# Fitting a minibinder to a glycerol dehydratase reactivase subunit

How do you cover a surface where greasy side chains lie among charges and exposed backbone? A binder has to bury the hydrophobic parts without stranding the polar ones. That was the problem on this target, a Fusobacterium protein of the glycerol dehydratase reactivase beta/small subunit family. All structures and outcomes here were computed, and none was measured.

Target sequence: MDEFIGIHIHINKKIASNSVIKSIFWGIEEEGIPYKTYEIEEGNSDSLGYEASKISRLGVGIGVDDNYITLYYEKLNLGEALFKYKTLSKENILRSLGKNAARLIKGEPFTIPKD

Starting 94-residue binder: MTPEERDNLFEMLDVADVKQLKIVLKVYKLFGEIRARARGESVEDVRAYFDGLIENADALYERLERERAKGPLSEEEKRAIFDEYLAAAGRRVN

Folding the sequences together gives this model.
């Protein structure tokens, strides 16, 4: 039984160490919401984020694979990622995804990154 | 819908496609329903308003595309188009 309450981040285990993922963590930390990472054997960013949102006690999940990072809310269907960005996006874009995961929990308006 | 949520949607018109806008609208609909329940206000009116926005989002984006094809769109022109879009959803709850 997972007693953790916060944002679940499901990371495909095959993704190697990637410093870009830290930008997501910084975005969440700036908003003051707890998060926990879980390494998952298989899945693309959509399936990982979707499942994370269903398991999270707060209904917020992030999925990470080599190509994309997704943010899901528990009431969204698979394929309806709230935000989806390339994993190799700029730091400000990935940071915004983390911020918005926290804002989703708070019920606050999202930040929209500019290119 | 809060003023901040409205401003956020306006900003999305430059950077998000209509699919993305509809997904954000679904989440803002849920936020609005929660606020309405807490305040003893009509949840059905909130649903109707946001459903109208979602329903009209394709037409909004088609209109924006047509106007941008005529030349650069000023912030004032974009705001006017967006305000008309919001007003149409308001008429549906009457």
């Amino acid at each position: 039984m997972d007693e953790f309450i916060g944002i679940h981040i499901h990371i495909n285990k095959k993704i190697a160490s990637n410093s870009v993922i830290k930008s997501i963590f910084w975005g969440i930390e700036e908003e003051g919401i707890p998060y926990k990472t879980y390494e998952i054997e298989e899945g693309n960013s959509d399936s990982l984020g979707y499942e994370a949102s269903k398991i999270s006690r707060l209904g917020v999940g992030i999925g990470v694979d080599d190509n994309y990072i997704t943010l899901y809310y528990e009431k969204l269907n698979l394929g309806e990622a709230l935000f989806k960005y390339k994993t190799l996006s700029k730091e400000n874009i990935l940071r915004s995804l983390g911020k918005n995961a926290a804002r989703l929990i708070k019920g606050e308006p999202f930040t929209i990154p500019k290119d | 819908m809060t003023p901040e949520e409205r401003d956020n949607l306006f900003e999305m018109l430059d950077v998000a496609d209509v699919k993305q806008l509809k997904i954000v609208l679904k989440v803002y609909k849920l936020f609005g329903e929660i606020r309405a329940r807490a305040r003893g206000e009509s949840v059905e009116d909130v649903r109707a308003y946001f459903d109208g926005l979602i329903e009209n989002a394709d037409a909004l984006y088609e209109r924006l595309e047509r106007e941008r094809a005529k030349g650069p769109l000023s912030e004032e022109e974009k705001r006017a188009i967006f305000d008309e879009y919001l007003a149409a959803a308001g008429r549906r709850v009457n």

The binder's helix 1 lay along the target's Pro109 to Ile112 loop, while helix 2 met Leu76, Leu82, Phe110 and their neighbors. Each trial altered the best design so far, the incumbent, and was compared with it.

## Trial 1: L30K

L30K was predicted to be strongly unfavorable for binding. The binder's Leu30, in helix 2, had packed against the target's Tyr73 and Lys75. Lysine gave up that packing and put a positive charge near Lys75, so repulsion probably compounded the loss.

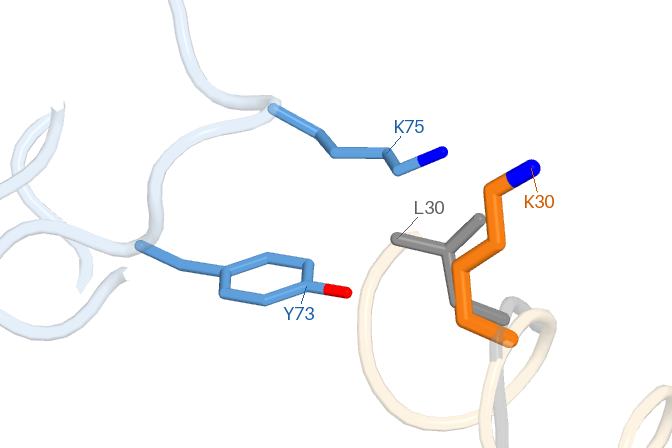
L30K beside target Tyr73 and Lys75, with the old side chain gray, the new one orange and target residues blue. The close-ups each come from a single predicted structure, whose polar contacts are dashed; the description keeps to bonds found in a majority of the models.

## Trial 2: V24A

V24A yielded a binder predicted to grip far less firmly than the incumbent. Val24, in binder helix 2, had rested on the target's Phe110. With alanine, no reliable bound arrangement emerged. Removing two methyl groups may have left a gap against the ring.

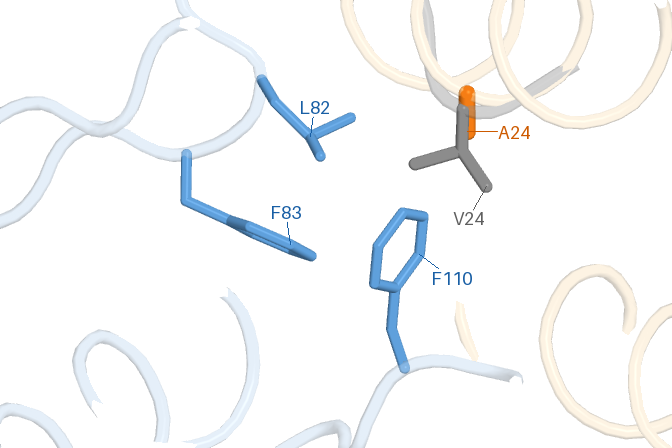
V24A with target Leu82, Phe83 and Phe110.

## Trial 3: E4K

After E4K, predicted binding was essentially unchanged. Both side chains at this helix 1 position packed on the target's Pro109, suggesting that the contact used their carbon stems and cared little about charge.

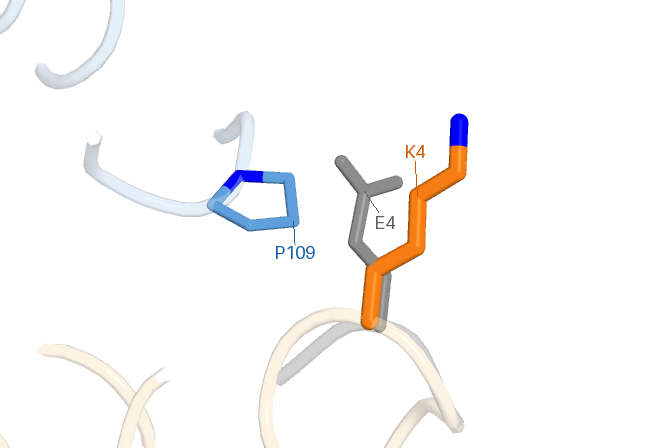
E4K beside target Pro109.

## Trial 4: V24Y/Y28R

V24Y/Y28R was highly unfavorable for modelled binding. In binder helix 2, Val24 had touched the target's Phe110, while Tyr28 had packed on Pro109 and Phe110 and hydrogen-bonded to the Phe110 backbone. The variant had no dependable placement. Crowding at 24 or losing the ring at 28 could each explain that.

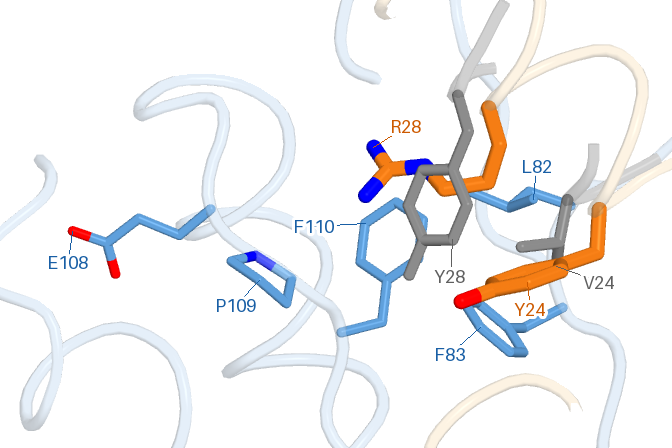
V24Y/Y28R with target Leu82, Phe83, Glu108, Pro109 and Phe110.

## Trial 5: E4L/L30Q

E4L/L30Q gave a much weaker predicted grip. The binder's Leu4 kept the contact with target Pro109. Its Gln30 still touched target Lys75 but left Tyr73, and binder Tyr28 lost its packing on Pro109. Since position 4 had tolerated lysine, the polar amide at 30 was the likelier culprit, though it was not tested alone.

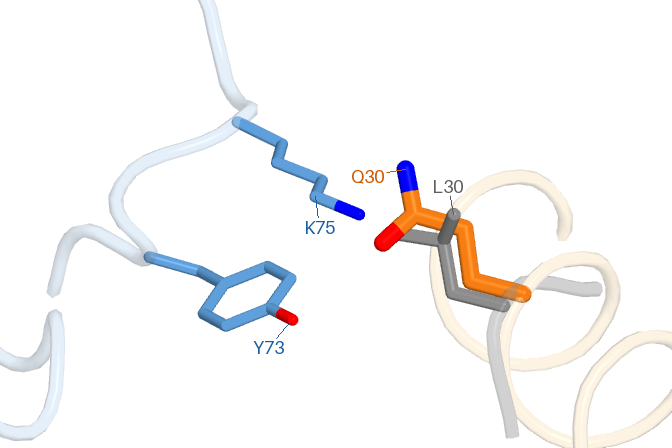
L30Q with target Tyr73 and Lys75.

## Trial 6: V27F

Computed binding after V27F fell sharply. Val27, in binder helix 2, had nestled among the target's Leu76, Leu82 and Phe110. The phenylalanine variant could not be placed with any certainty, plausibly because the ring overfilled a space suited to valine.

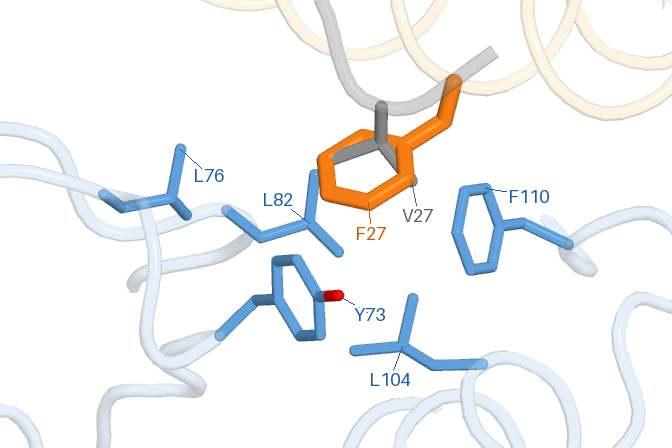
V27F among target Tyr73, Leu76, Leu82, Leu104 and Phe110.

## Trial 7: T2N

T2N was predicted to be neutral. This loop position at the binder's N-terminus only grazed the target's Pro109 with either small polar residue, so little seemed to be at stake.

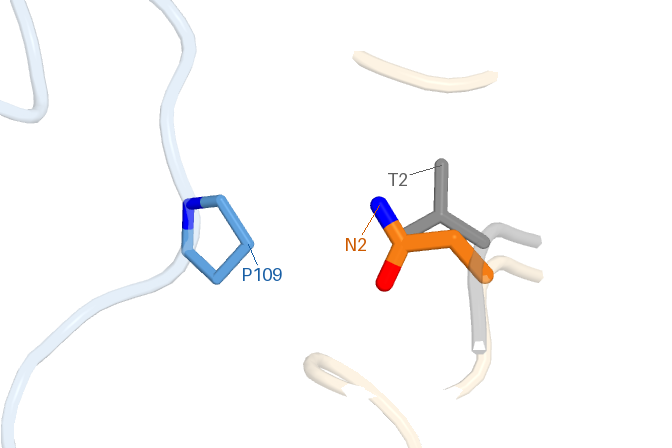
T2N near target Pro109.

## Trial 8: E5Q

E5Q produced a binder expected to hold less firmly than the incumbent. Glutamine at this helix 1 position packed on the target's Pro109 just as glutamate had. The lost negative charge may have mattered, but the contacts did not explain the decline.

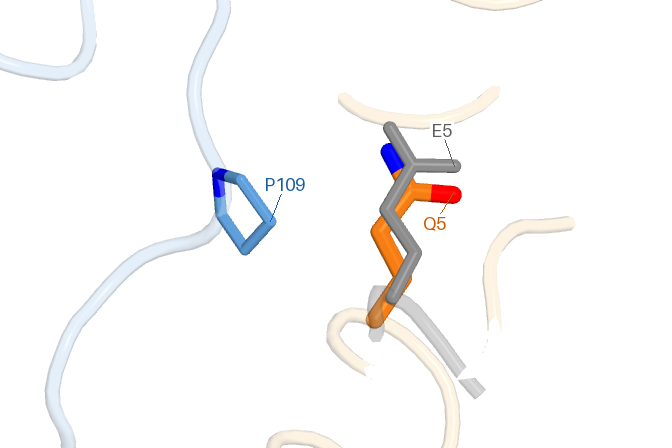
E5Q beside target Pro109.

## Trial 9: V15T/L30K

With V15T/L30K, predicted binding dropped steeply. Binder position 15, in helix 1, stayed marginal, brushing target Ile112 and Pro113 as valine, and Ile112 and Lys114 as threonine. The binder's Lys30 did pack on target Tyr73 and Lys75 this time, but the like charges remained close. L30K alone had already caused a large loss, so little could be learned about threonine.

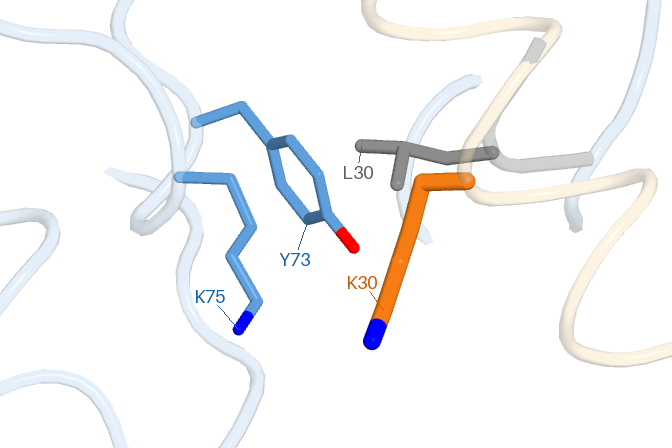
L30K against target Tyr73 and Lys75.

## Trial 10: L30I/F31W

L30I/F31W was favorable for predicted binding, and this design became the incumbent. The binder's Phe31, in helix 2, had packed on target Leu104, Gly107 and Phe110. Tryptophan kept all three and reached Glu108, while binder Ile30 held target Lys75 but no longer Tyr73.

Elsewhere, binder Val15 gained packing on target Ile112 and binder Gln20 on Phe83, while binder Asn8 left Ile112. The broader indole ring may have covered the surface better, but neither replacement was tested separately.

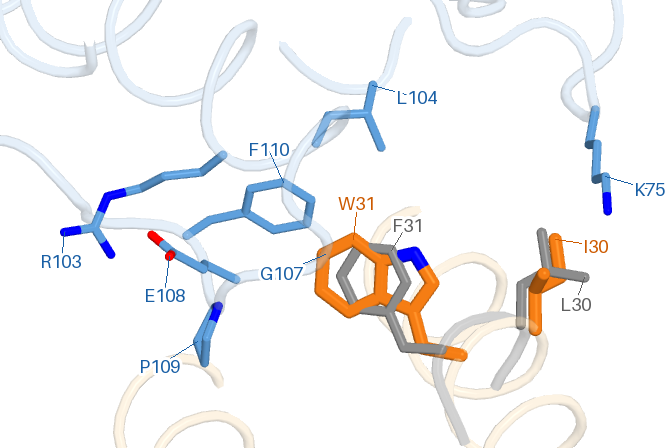
L30I/F31W with target Lys75, Arg103, Leu104 and the Gly107 to Phe110 stretch.

## Trial 11: E11Q/Q20R

E11Q/Q20R loosened the modelled grip relative to the new incumbent. Binder position 11, in helix 1, only skimmed target Ile112 either way. In helix 2, Gln20 had hydrogen-bonded to the target's Leu82 backbone and packed on Phe83. Arginine kept both, adding a bond to the Ala81 backbone and packing on Leu82.

Binder Asn8 regained target Ile112, but binder Lys19 lost its bond to the target's Gly79 backbone and binder Ile23 its contact with Ala81. The longer arginine may have gained at its neighbors' expense.

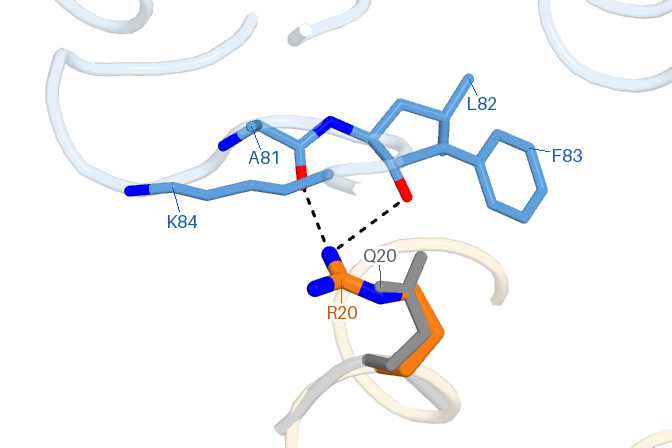
Q20R along target Ala81, Leu82, Phe83 and Lys84.

## Trial 12: N8F/I30D

Following N8F/I30D, predicted binding was reduced. Asn8, in binder helix 1, had packed on target Phe110 and hydrogen-bonded to its backbone. Phenylalanine traded that bond for packing across Phe83, Phe110, Thr111 and Ile112. The binder's Asp30 formed a salt bridge with target Lys75 and a hydrogen bond to Tyr73.

Meanwhile, binder Glu5, Met12 and Gln20 lost their packing on target Pro109, Ile112 and Phe83, respectively. The ring may have displaced them, or aspartate's new bonds may not have repaid the cost of shedding its water.

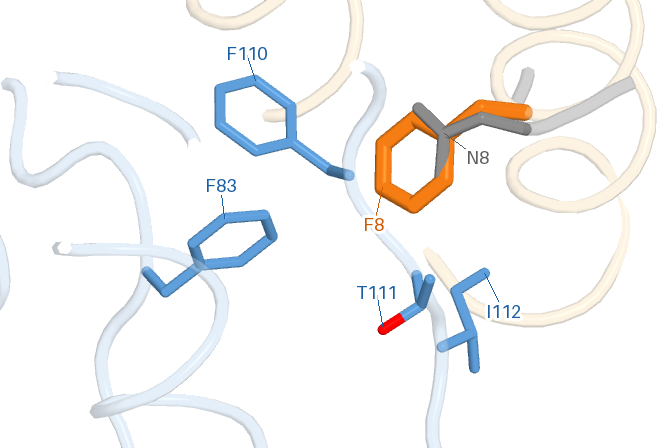
N8F with target Phe83, Phe110, Thr111 and Ile112.

## Trial 13: K26E/Y28S

K26E/Y28S was predicted to be very unfavorable. Binder Lys26, in helix 2, had formed a salt bridge with target Glu80, and binder Tyr28 had engaged Pro109 and Phe110. Neither new residue kept a lasting contact, presumably because glutamate faced a like charge and serine was too short. Contacts also shifted along helix 1, but a new salt bridge from binder Glu4 to target Arg103 did not compensate.

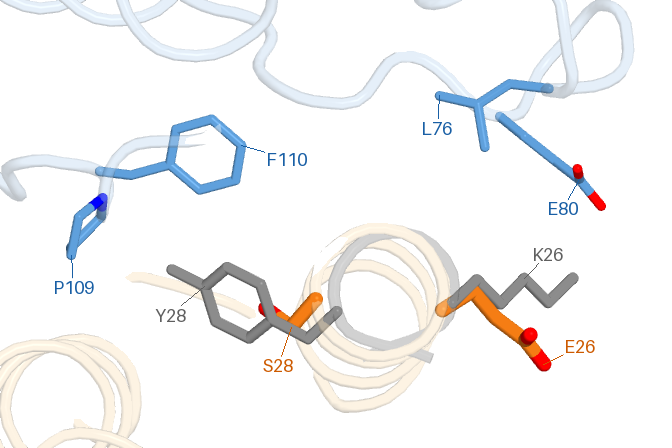
K26E/Y28S with target Leu76, Glu80, Pro109 and Phe110.

## Trial 14: D7E

D7E left a binder expected to grip about as firmly as the incumbent. Neither acid at this helix 1 position made persistent contact with the target, which likely explained the indifference.

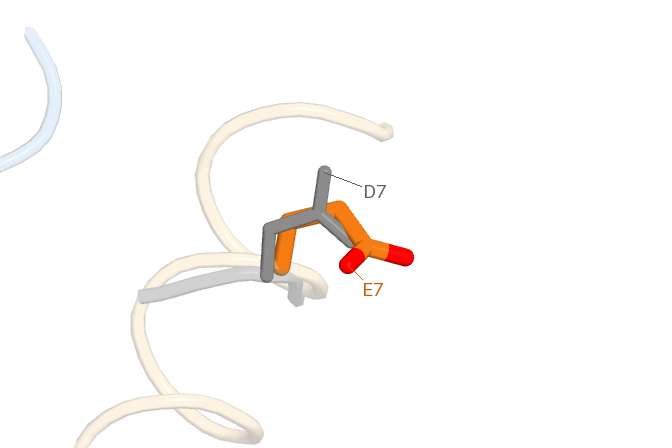
D7E, with no target residue close enough to be drawn.

## Trial 15: N8S

Predicted binding after N8S improved, and the replacement was carried forward. The binder's Asn8 had packed on target Phe110 and bonded to its backbone, whereas serine only brushed Phe110 and Ile112. Binder Val15 and Ile23 also lost their packing on target Ile112 and Ala81. These contacts did not account for the gain, although a smaller residue may have let helix 1 settle more comfortably.

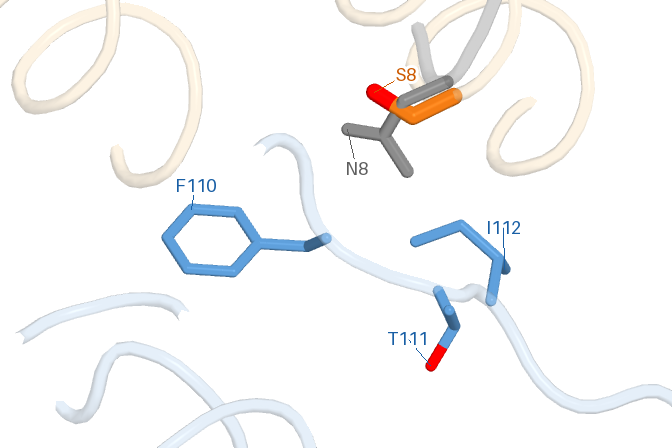
N8S near target Phe110, Thr111 and Ile112.

## Trial 16: E11Y/Y28M

E11Y/Y28M was strongly unfavorable for computed binding. The binder's Tyr11 packed on target Ile112, as Glu11 had in the incumbent. Binder Met28, however, kept none of tyrosine's packing on target Pro109 and Phe110, nor its backbone hydrogen bond. Binder Ser8 gained a bond to the Phe110 backbone and Ile30 reached Tyr73, while Trp31 left Glu108. Losing Tyr28 was the more plausible cause, since a flexible thioether offers neither a ring nor a hydroxyl.

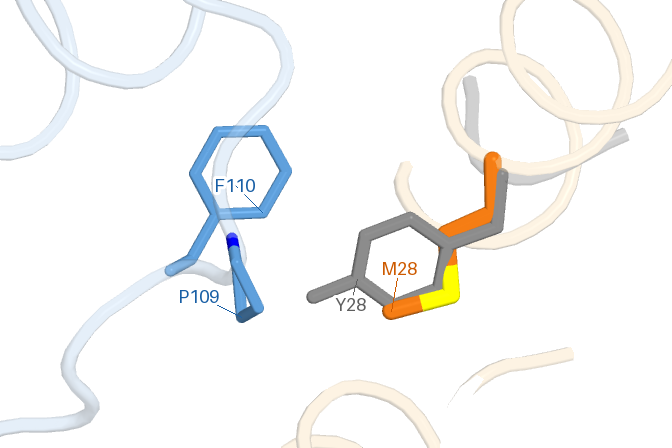
Y28M beside target Pro109 and Phe110.

## What this target wants

The best design was N8S/L30I/F31W, predicted to bind far better than the starting one through a well-defined interface.

Final sequence: MTPEERDSLFEMLDVADVKQLKIVLKVYKIWGEIRARARGESVEDVRAYFDGLIENADALYERLERERAKGPLSEEEKRAIFDEYLAAAGRRVN

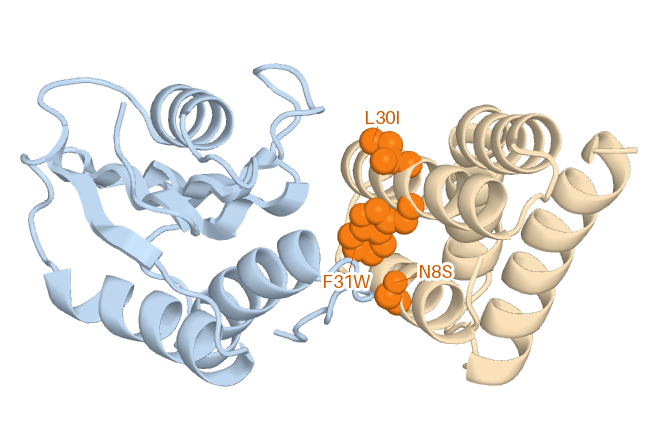
The final complex, with the target pale blue, the binder pale orange and side chains that differ from the start as orange spheres.

The predictions favored a closely fitted helix 2 around the target's Phe110. Binder positions 24 and 27 suited valine, with no sign that shrinking 24 or enlarging either helped. Position 28 appeared to need tyrosine's ring and backbone hydrogen bond, though every replacement there came with a second change. The best pairing at 30 and 31 was an aliphatic residue against target Lys75 and tryptophan over Leu104 and Gly107.

Around that core, the best design kept binder Ile23 on target Leu76 and Leu82, binder Lys26 paired with target Glu80, and binder Lys19 and Gln20 bonded to the target's backbone. In helix 1, the predictions preferred a small serine at 8 and glutamate over glutamine at 5, and tolerated the single replacements at 2, 4 and 7.

They argued against positive charge beside the target's Lys75 and, less cleanly, against other polar residues at binder position 30, an acid at 26, or bulkier residues at 8 and 20 whose extra contacts came with losses nearby.